The target is an Hsp20/alpha crystallin family protein from Halobacteria.

Target sequence: MPSTAPQTFSLPTRVVHEPEADRFSVVVETRGATLEDITVAVGSQTIRLEVDGLMQHVDEFVPPSPERSFGDDRQAHYHNGILTISVETVPRRD

Starting nanobody, numbered sequentially rather than by an antibody scheme: EVQLVESGGGLVQPGGSLRLSCTTSTSGGTIVMQGWYRQAPGKQRELVASIDTGGLTVYADSMKGRFTISRDNARNTVFLEMNNLTTEDTAVYYCNAKLLYPSGKYEIYWGQGTQVTVSS

Backbone model:
């Protein structure tokens, strides 16, 4: 069904791209949302960030170029309300 | 019905290691994330680590590479390898699972907890 779902509160996010290290990072301020209410889904062409609750918010992040995809080295760390998602970027296959 | 079965807790000496496991069974919904939290007496429950079905791991920074989360995708089983344990790691460890239902809603389910005690 379409995007008629309730609007979510937007968490502050920041993208950091490190092309020399082949890393793509999303830094998320979780603020009042508990970490367990945040869903992160990493695929080869998207990083989706959803906040569960009364209002749903979905942010999508794509690789830095059409010739790159997100690789399998996928890590995140959580500290003092900051969730940092870090994924490798690799040459796109097919 | 969703059922989470934890195992692997126990008593260990400082510097020791433990491996926790948790199997989630469900008759509905799709598991999208599984994780481990802990709660020490008098403290709030805190994240230890989580892992989604795409292999993204999330660690609380305080775990600093001592703990490793992993998942057996075929069996919906999540593991926590805990190394170089100290008395500060003594807590009840809970697994959880987040499921996505066809309605678009997420639901979080918790296990009953397994005690980890680090003591001489």
């Amino acid at each position: 069904m379409p995007s008629t779902a309730p609007q979510t509160f937007s968490l502050p996010t920041r993208v950091v791209h490190e092309p020399e290290a082949d890393r793509f990072s999303v830094v998320v301020e979780t603020r009042g949302a508990t970490l367990e209410d945040i869903t992160v889904a990493v695929g080869s062409q998207t990083i989706r960030l959803e906040v569960d609750g009364l209002m749903q918010h979905v942010d999508e992040f794509v690789p830095p170029s059409p010739e790159r995809s997100f690789g399998d080295d996928r890590q995140a760390h959580y500290h003092n309300g900051i969730l940092t998602i870090s994924v490798e970027t690799v040459p796109r296959r097919d | 019905e969703v059922q989470l079965v934890e195992s692997g807790g126990g008593l260990v000496q400082p510097g020791g290691s433990l491996r926790l496991s948790c199997t989630t069974s469900t008759s509905g919904g799709t598991i999208v994330m599984q994780g481990w939290y802990r709660q020490a007496p008098g403290k709030q429950r805190e994240l230890v680590a989580s892992i989604d079905t795409g292999g993204l791991t999330v660690y609380a920074d305080s775990m600093k590479g001592r703990f490793t989360i992993s998942r057996d995708n075929a069996r919906n089983t999540v593991f926590l390898e805990m190394n170089n344990l100290t008395t500060e790691d003594t807590a009840v460890y809970y697994c959880n699972a987040k499921l996505l239902y066809p309605s678009g809603k997420y639901e979080i389910y918790w296990g009953q907890g397994t005690q980890v005690t680090v003591s001489s």

Every structure and every change in binding described here is a prediction, and none has been measured.

We begin with Leu56Tyr/Thr57Ser in the binder's CDR2, a pair expected to hurt binding badly. In the starting design, Leu56 rests against the target's Val40, Val42, Arg74 and Gln75, while the backbone of Thr57 hydrogen-bonds to that of target Ala76. The variant cannot be placed reliably on the target, so we have no new contacts to read. Tyrosine may be too bulky for leucine's place, but the two mutations cannot be separated.

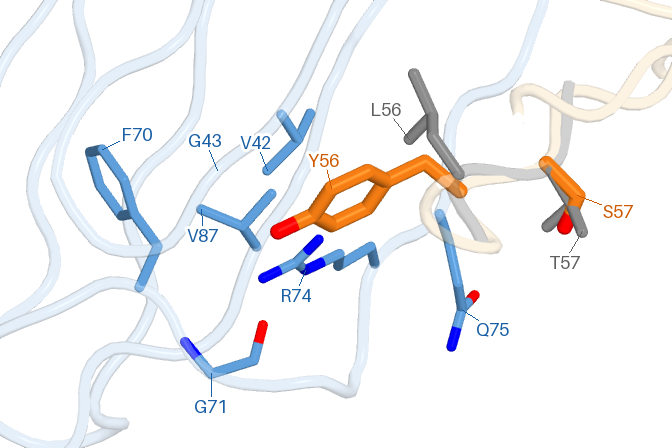
Leu56Tyr/Thr57Ser laid onto the earlier pose near target Val42, Arg74 and Gln75, with old side chains gray, new ones orange and target residues blue. Dashes in these pictures mark polar contacts in a single prediction; the text counts only contacts that most of the models share.

Round two tries Gly55Leu/Tyr59Val, also in CDR2, and this is expected to hurt. The binder's Gly55 only grazes target Arg74, whereas Tyr59 pairs its backbone with target Ala76 and Tyr78. Valine could in principle make the same backbone bonds, but the variant's position is too uncertain to tell whether it does.

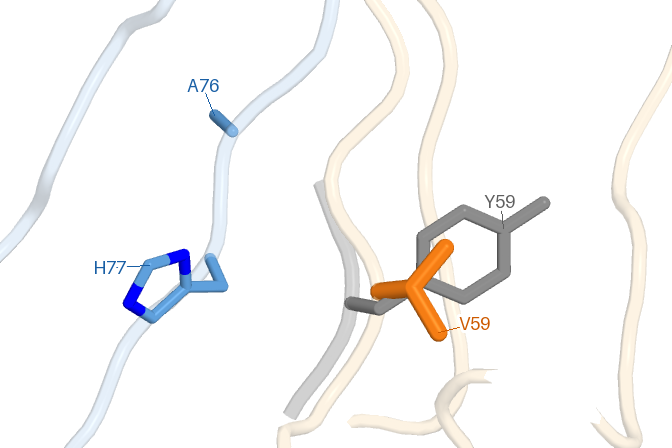
Tyr59Val beside target Ala76 and His77.

With Tyr59Met/Tyr106Gln, binding is expected to suffer. We have just met the backbone pairing of the binder's Tyr59. Its Tyr106, in CDR3, lies against target Thr39 and Asp52 and hydrogen-bonds to Glu50. Two rings give way to flexible chains, which may fit less firmly, and no dependable binding mode emerges.

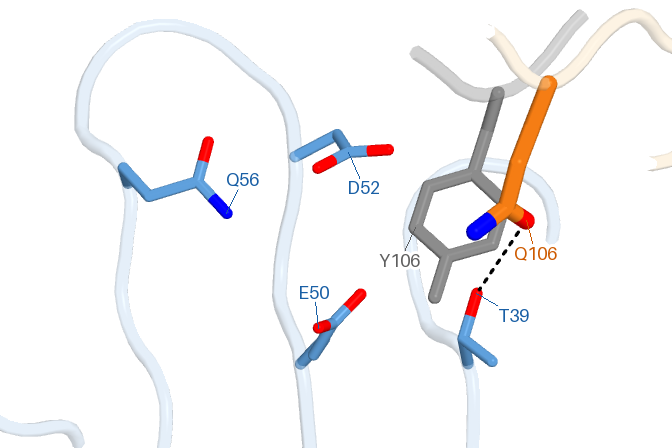
Tyr106Gln near target Thr39, Glu50 and Asp52.

Round four, Tyr59Val/Lys98Asn, is expected to do serious harm. Lys98 in CDR3 hydrogen-bonds to the target's Thr39 and to the backbone of Glu36 and Ile38, and forms a salt bridge with target Asp52. Asparagine has neither the reach nor the charge to copy that. This is a plausible cost, though position 59 changes too and the modelled complex is unreliable.

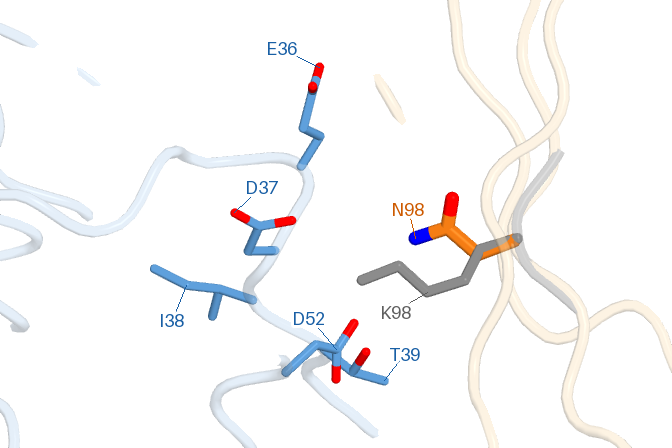
Lys98Asn laid onto the earlier pose, near target Glu36, Ile38, Thr39 and Asp52.

Next comes Leu56Phe on its own, which is expected to hurt. The binder's leucine fits against target Val40, Val42, Arg74 and Gln75, and with phenylalanine there the binder finds no convincing placement. Both side chains are hydrophobic, so I infer that size and shape matter at this spot.

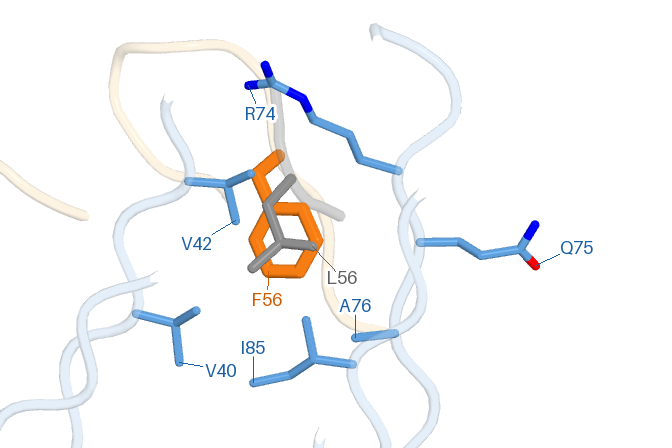
Leu56Phe among target Val40, Val42, Arg74 and Gln75.

In round six, Gly54Ala/Thr57Ser is expected to weaken binding. Both CDR2 residues work through their backbones, Gly54 bonding to target Arg74 and Thr57 to Ala76. Glycine allows backbone angles that alanine resists, and serine favors an extended strand less than threonine does. Either could matter, and the variant yields no trustworthy contacts to decide between them.

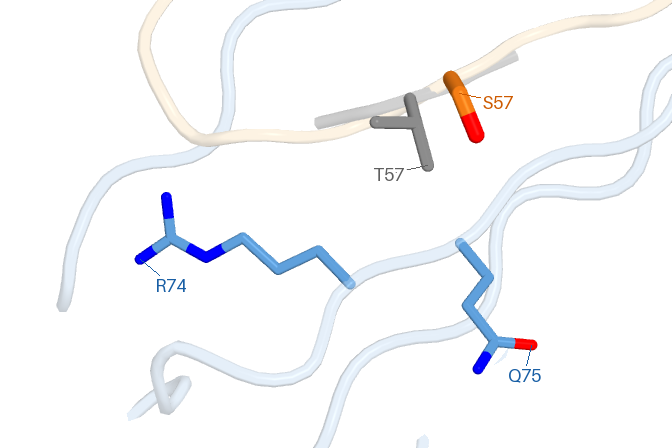
Thr57Ser next to target Arg74 and Gln75.

Asp52Leu/Gly54Asp is expected to hurt as well. This Asp52 is the binder's own, in CDR2, and it only brushes target Val40, Ala41 and Val42. Leucine would seem to suit those neighbors, yet the docking becomes uncertain. Losing the glycine that bonds to target Arg74 may be the problem, though this pair cannot establish it.

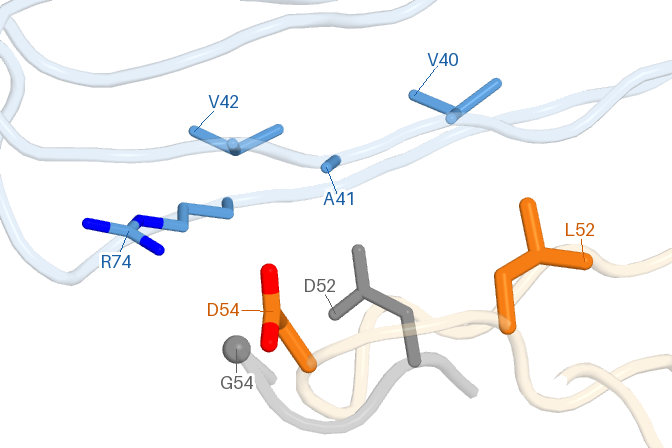
Asp52Leu/Gly54Asp near target Val40, Ala41, Val42 and Arg74.

Round eight is Tyr106His, expected to leave binding about the same. The binder's tyrosine touches target Thr39 and Asp52 and hydrogen-bonds to Glu50. Histidine instead lies against Glu50 and Asp52 and hydrogen-bonds to Asp52. One ring that can donate a hydrogen bond apparently serves this acidic patch as well as the other. We keep tyrosine.

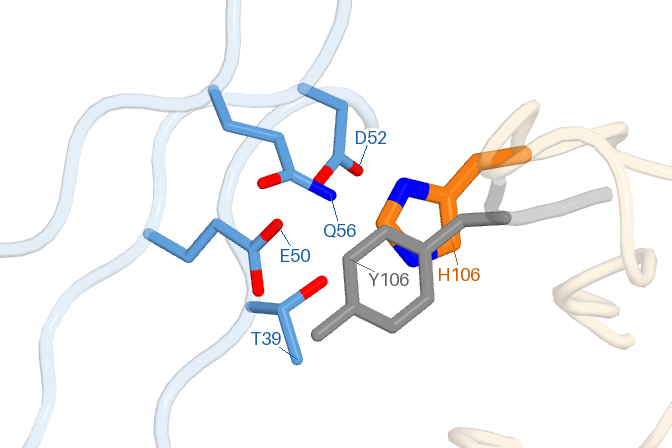
Tyr106His with target Thr39, Glu50 and Asp52.

Now we combine Leu56Phe/Lys98His, and a large loss of binding is expected. The phenylalanine was already unfavorable alone. Histidine, short and mostly uncharged, is unlikely to reproduce the bonds from the binder's Lys98 to target Glu36, Ile38, Thr39 and Asp52. That could deepen the loss, but there is no reliable complex to inspect.

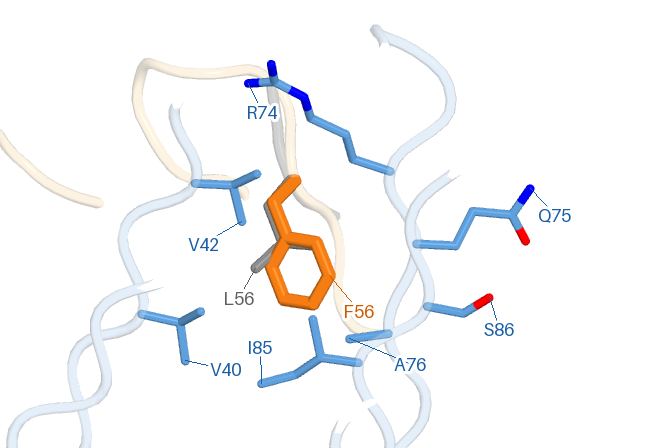
Leu56Phe laid onto the earlier pose, near target Val40, Val42, Arg74 and Ile85.

Round ten, Met33Tyr/Leu56Gln, is expected to hurt considerably. Met33 in CDR1 makes only glancing contact with target Ile38, and tyrosine adds bulk there. Glutamine brings a polar amide to where leucine meets the target's valines. Either might disturb the fit, and the variant's placement stays unresolved. The starting design is still the running best.

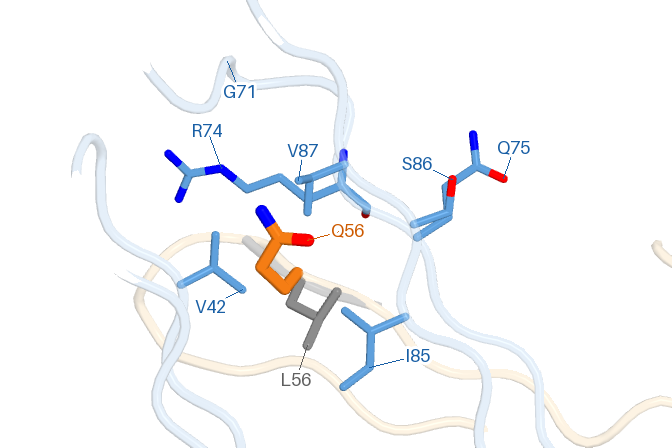
Leu56Gln laid onto the earlier pose, near target Val42, Arg74, Gln75 and Ile85.

Asp52Asn/Tyr59Phe, in CDR2, is expected to help a great deal. Where the binder's aspartate hardly met the target, Asn52 hydrogen-bonds to the backbone of Val40. Phe59 keeps the backbone pairing with target Ala76 and Tyr78, and the binder's Arg45 gains a salt bridge to target Glu36. Removing a charge beside nonpolar residues makes chemical sense, but losing the tyrosine hydroxyl may count too. Both mutations enter the running best.

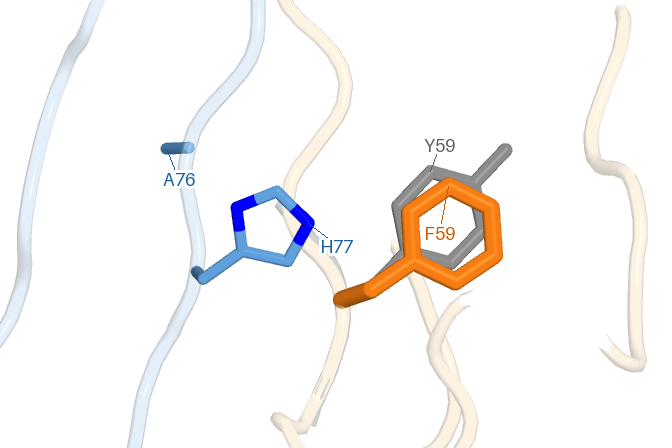
Tyr59Phe alongside target Ala76 and His77.

From that design, round twelve makes Thr53Ser/Phe59Tyr, which is expected to hurt badly. Binder position 53 has no consistent target contact before or after, and position 59 keeps its backbone bonds. The losses appear elsewhere: Arg45 gives up its salt bridge to target Glu36, Lys98 its bond to the Ile38 backbone, and Tyr106 its contact with Thr39. The binder may sit a little differently, though the local contacts do not say why.

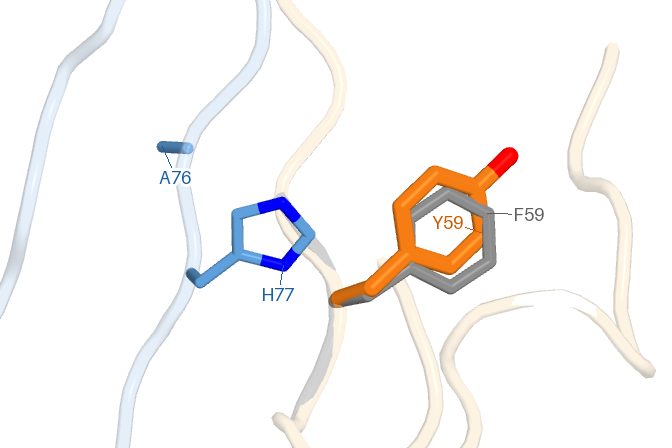
Phe59Tyr beside target Ala76 and His77.

For Leu56Ile/Phe59Ser, the expected harm is large. Isoleucine matches leucine in size but branches nearer the backbone, which may spoil the fit against target Val40 and Val42. Serine strips the ring from the binder residue paired with target Ala76 and Tyr78. No credible arrangement is found, so both explanations remain tentative.

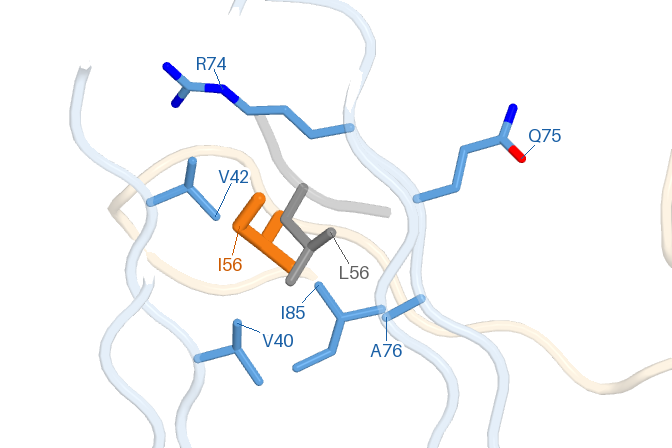
Leu56Ile near target Val40, Val42, Arg74 and Gln75.

Round fourteen brings Leu56Trp/Phe59Met and is expected to weaken binding sharply. Tryptophan is far larger than the leucine nestled by the target's valines, and methionine replaces the ring on the paired backbone. Again the binder cannot be positioned with confidence. Crowding would agree with what Leu56Phe showed alone, although methionine may contribute.

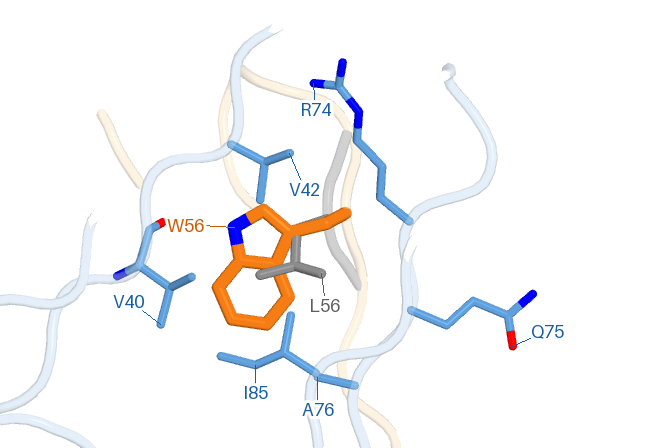
Leu56Trp laid onto the earlier pose, among target Val40, Val42, Arg74 and Ile85.

We turn to Thr53Ser/Thr57Leu, which is expected to help. Binder position 53 still lacks a lasting contact, and Leu57 makes the same backbone bonds to target Arg74 and Ala76 that threonine makes in the running best. What is new is that neighboring Leu56 reaches target Ala76. Perhaps CDR2 settles more closely, but neither mutation can claim that alone. We carry both forward.

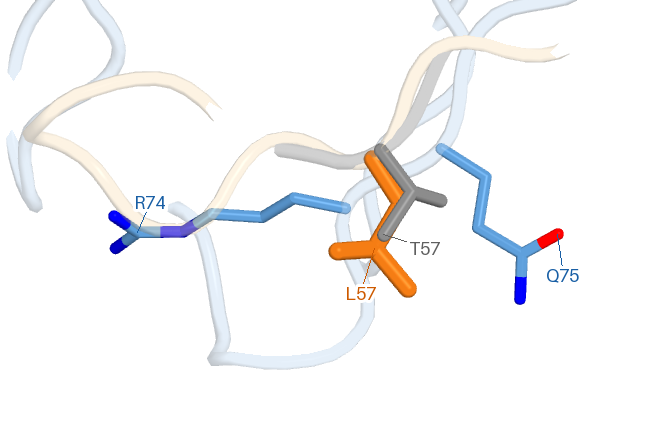
Thr57Leu next to target Arg74 and Gln75.

In round sixteen, the single mutation Asn52Met is expected to improve binding. The binder trades a hydrogen bond to the backbone of target Val40 for nonpolar contact with the same residue. Its Val32, in CDR1, also meets target Thr39, and Leu56 now reaches Ile85. I infer that a flexible hydrophobic chain fills this space better than a small polar one. Met52 joins the running best.

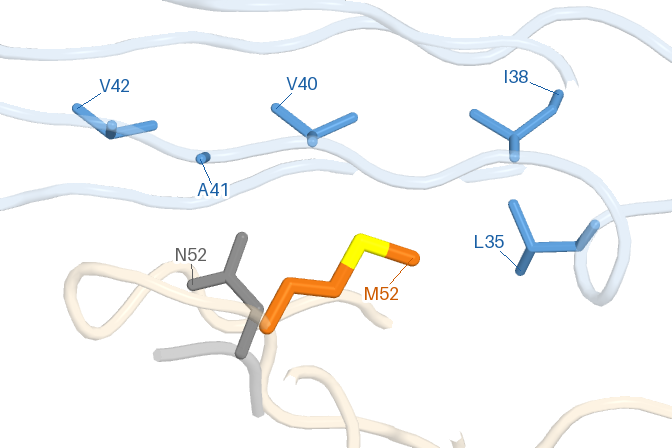
Asn52Met near target Leu35, Ile38, Val40 and Val42.

Lys98Ile, in CDR3, is expected to hurt. Isoleucine touches target Thr39, but the lysine's hydrogen bonds to Glu36, Ile38 and Thr39 vanish, along with its salt bridge to Asp52. The binder's Met52 picks up contact with Thr39 while Val32 loses it. With the lysine changed in isolation, we have good reason to think that nonpolar contact cannot replace its charged network.

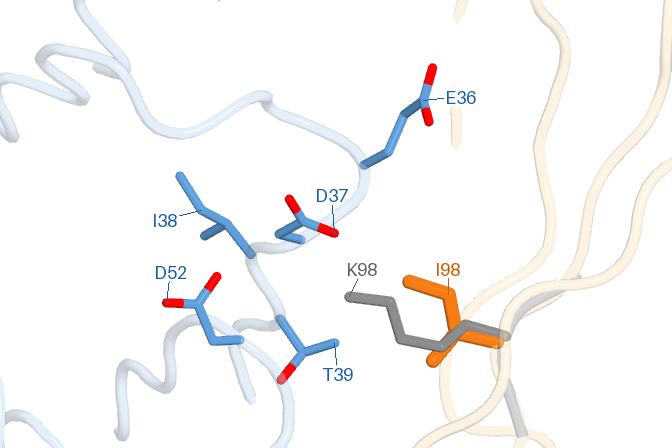
Lys98Ile by target Glu36, Ile38, Thr39 and Asp52.

Round eighteen tests Gly55Tyr, and little difference in binding is expected. Like glycine, the tyrosine only skims target Arg74. This CDR2 position seems to have room for a large side chain but little for it to hold. The running best keeps its glycine.

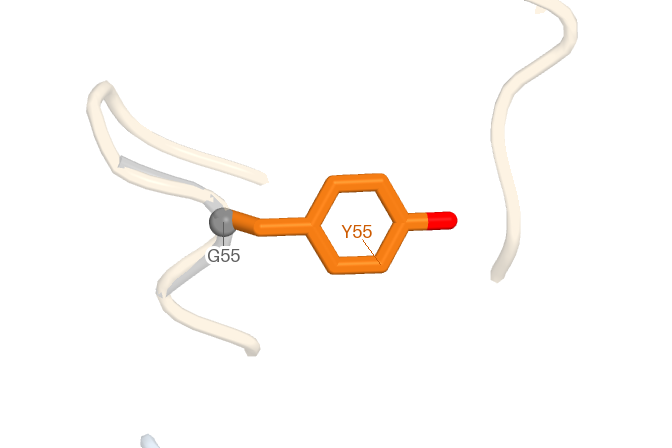
Gly55Tyr, with no target residue close enough to be drawn.

Leu57Thr/Phe59Tyr restores two starting residues and is expected to hurt. Both keep their backbone pairing with the target, Thr57 adds a hydrogen bond to the backbone of target Arg74, and the binder's Met52 gains contact with target Leu35. Those contacts do not explain the loss. Both pairs that restore Tyr59 fare poorly, which casts suspicion on its hydroxyl without isolating it.

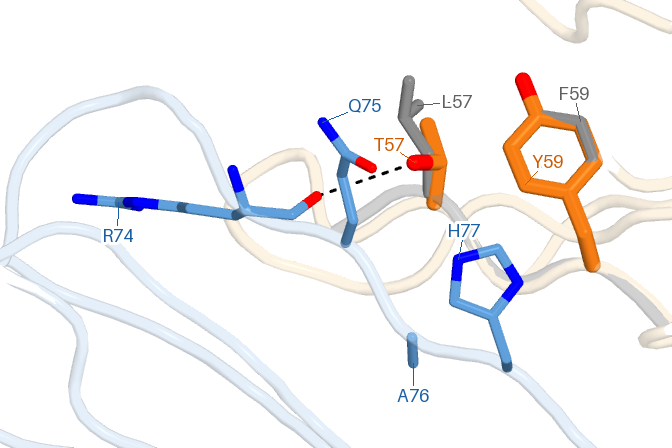
Leu57Thr/Phe59Tyr along target Arg74, Gln75, Ala76 and His77.

The best design overall is therefore the one from round sixteen. It differs from the start by Asp52Met/Thr53Ser/Thr57Leu/Tyr59Phe, all in CDR2, and is predicted to bind much better, with a confidently modelled interface. In this final model, the binder's Ser53 also touches target Ala41 and pairs its backbone with Val42.

Final sequence: EVQLVESGGGLVQPGGSLRLSCTTSTSGGTIVMQGWYRQAPGKQRELVASIMSGGLLVFADSMKGRFTISRDNARNTVFLEMNNLTTEDTAVYYCNAKLLYPSGKYEIYWGQGTQVTVSS

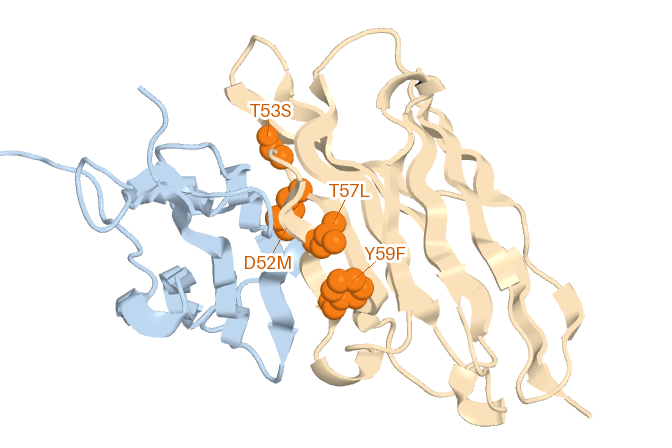
The whole final complex, with the target pale blue, the binder pale orange and the side chains that differ from the start as orange spheres.

So what does this target want? The predictions favor a CDR2 that lies along the target strand from Arg74 to Tyr78, held by backbone bonds from binder positions 54, 57, 59 and the framework's 61. They favor leucine at 57 and phenylalanine at 59, with serine at 53, although these only ever changed in pairs. Glycine is the safest choice at 54.

For the nonpolar surface around target Val40, Val42 and Ile85, the predictions favor methionine at binder position 52 and leucine at 56. On the acidic side, they favor Lys98 reaching target Asp52 and the backbone of Glu36 and Ile38, with tyrosine or histidine at 106 facing Glu50 and Asp52. Around these, the binder's Leu47 covers target Leu35, and its Tyr37, Ile108 and Trp110 lie against Glu36.

The changes to avoid, on these predictions, are replacing Leu56, especially with an aromatic residue, and removing the charge at 98. Every pair that took the ring away from position 59 also lost ground, while extra bulk at 55 brought no expected gain.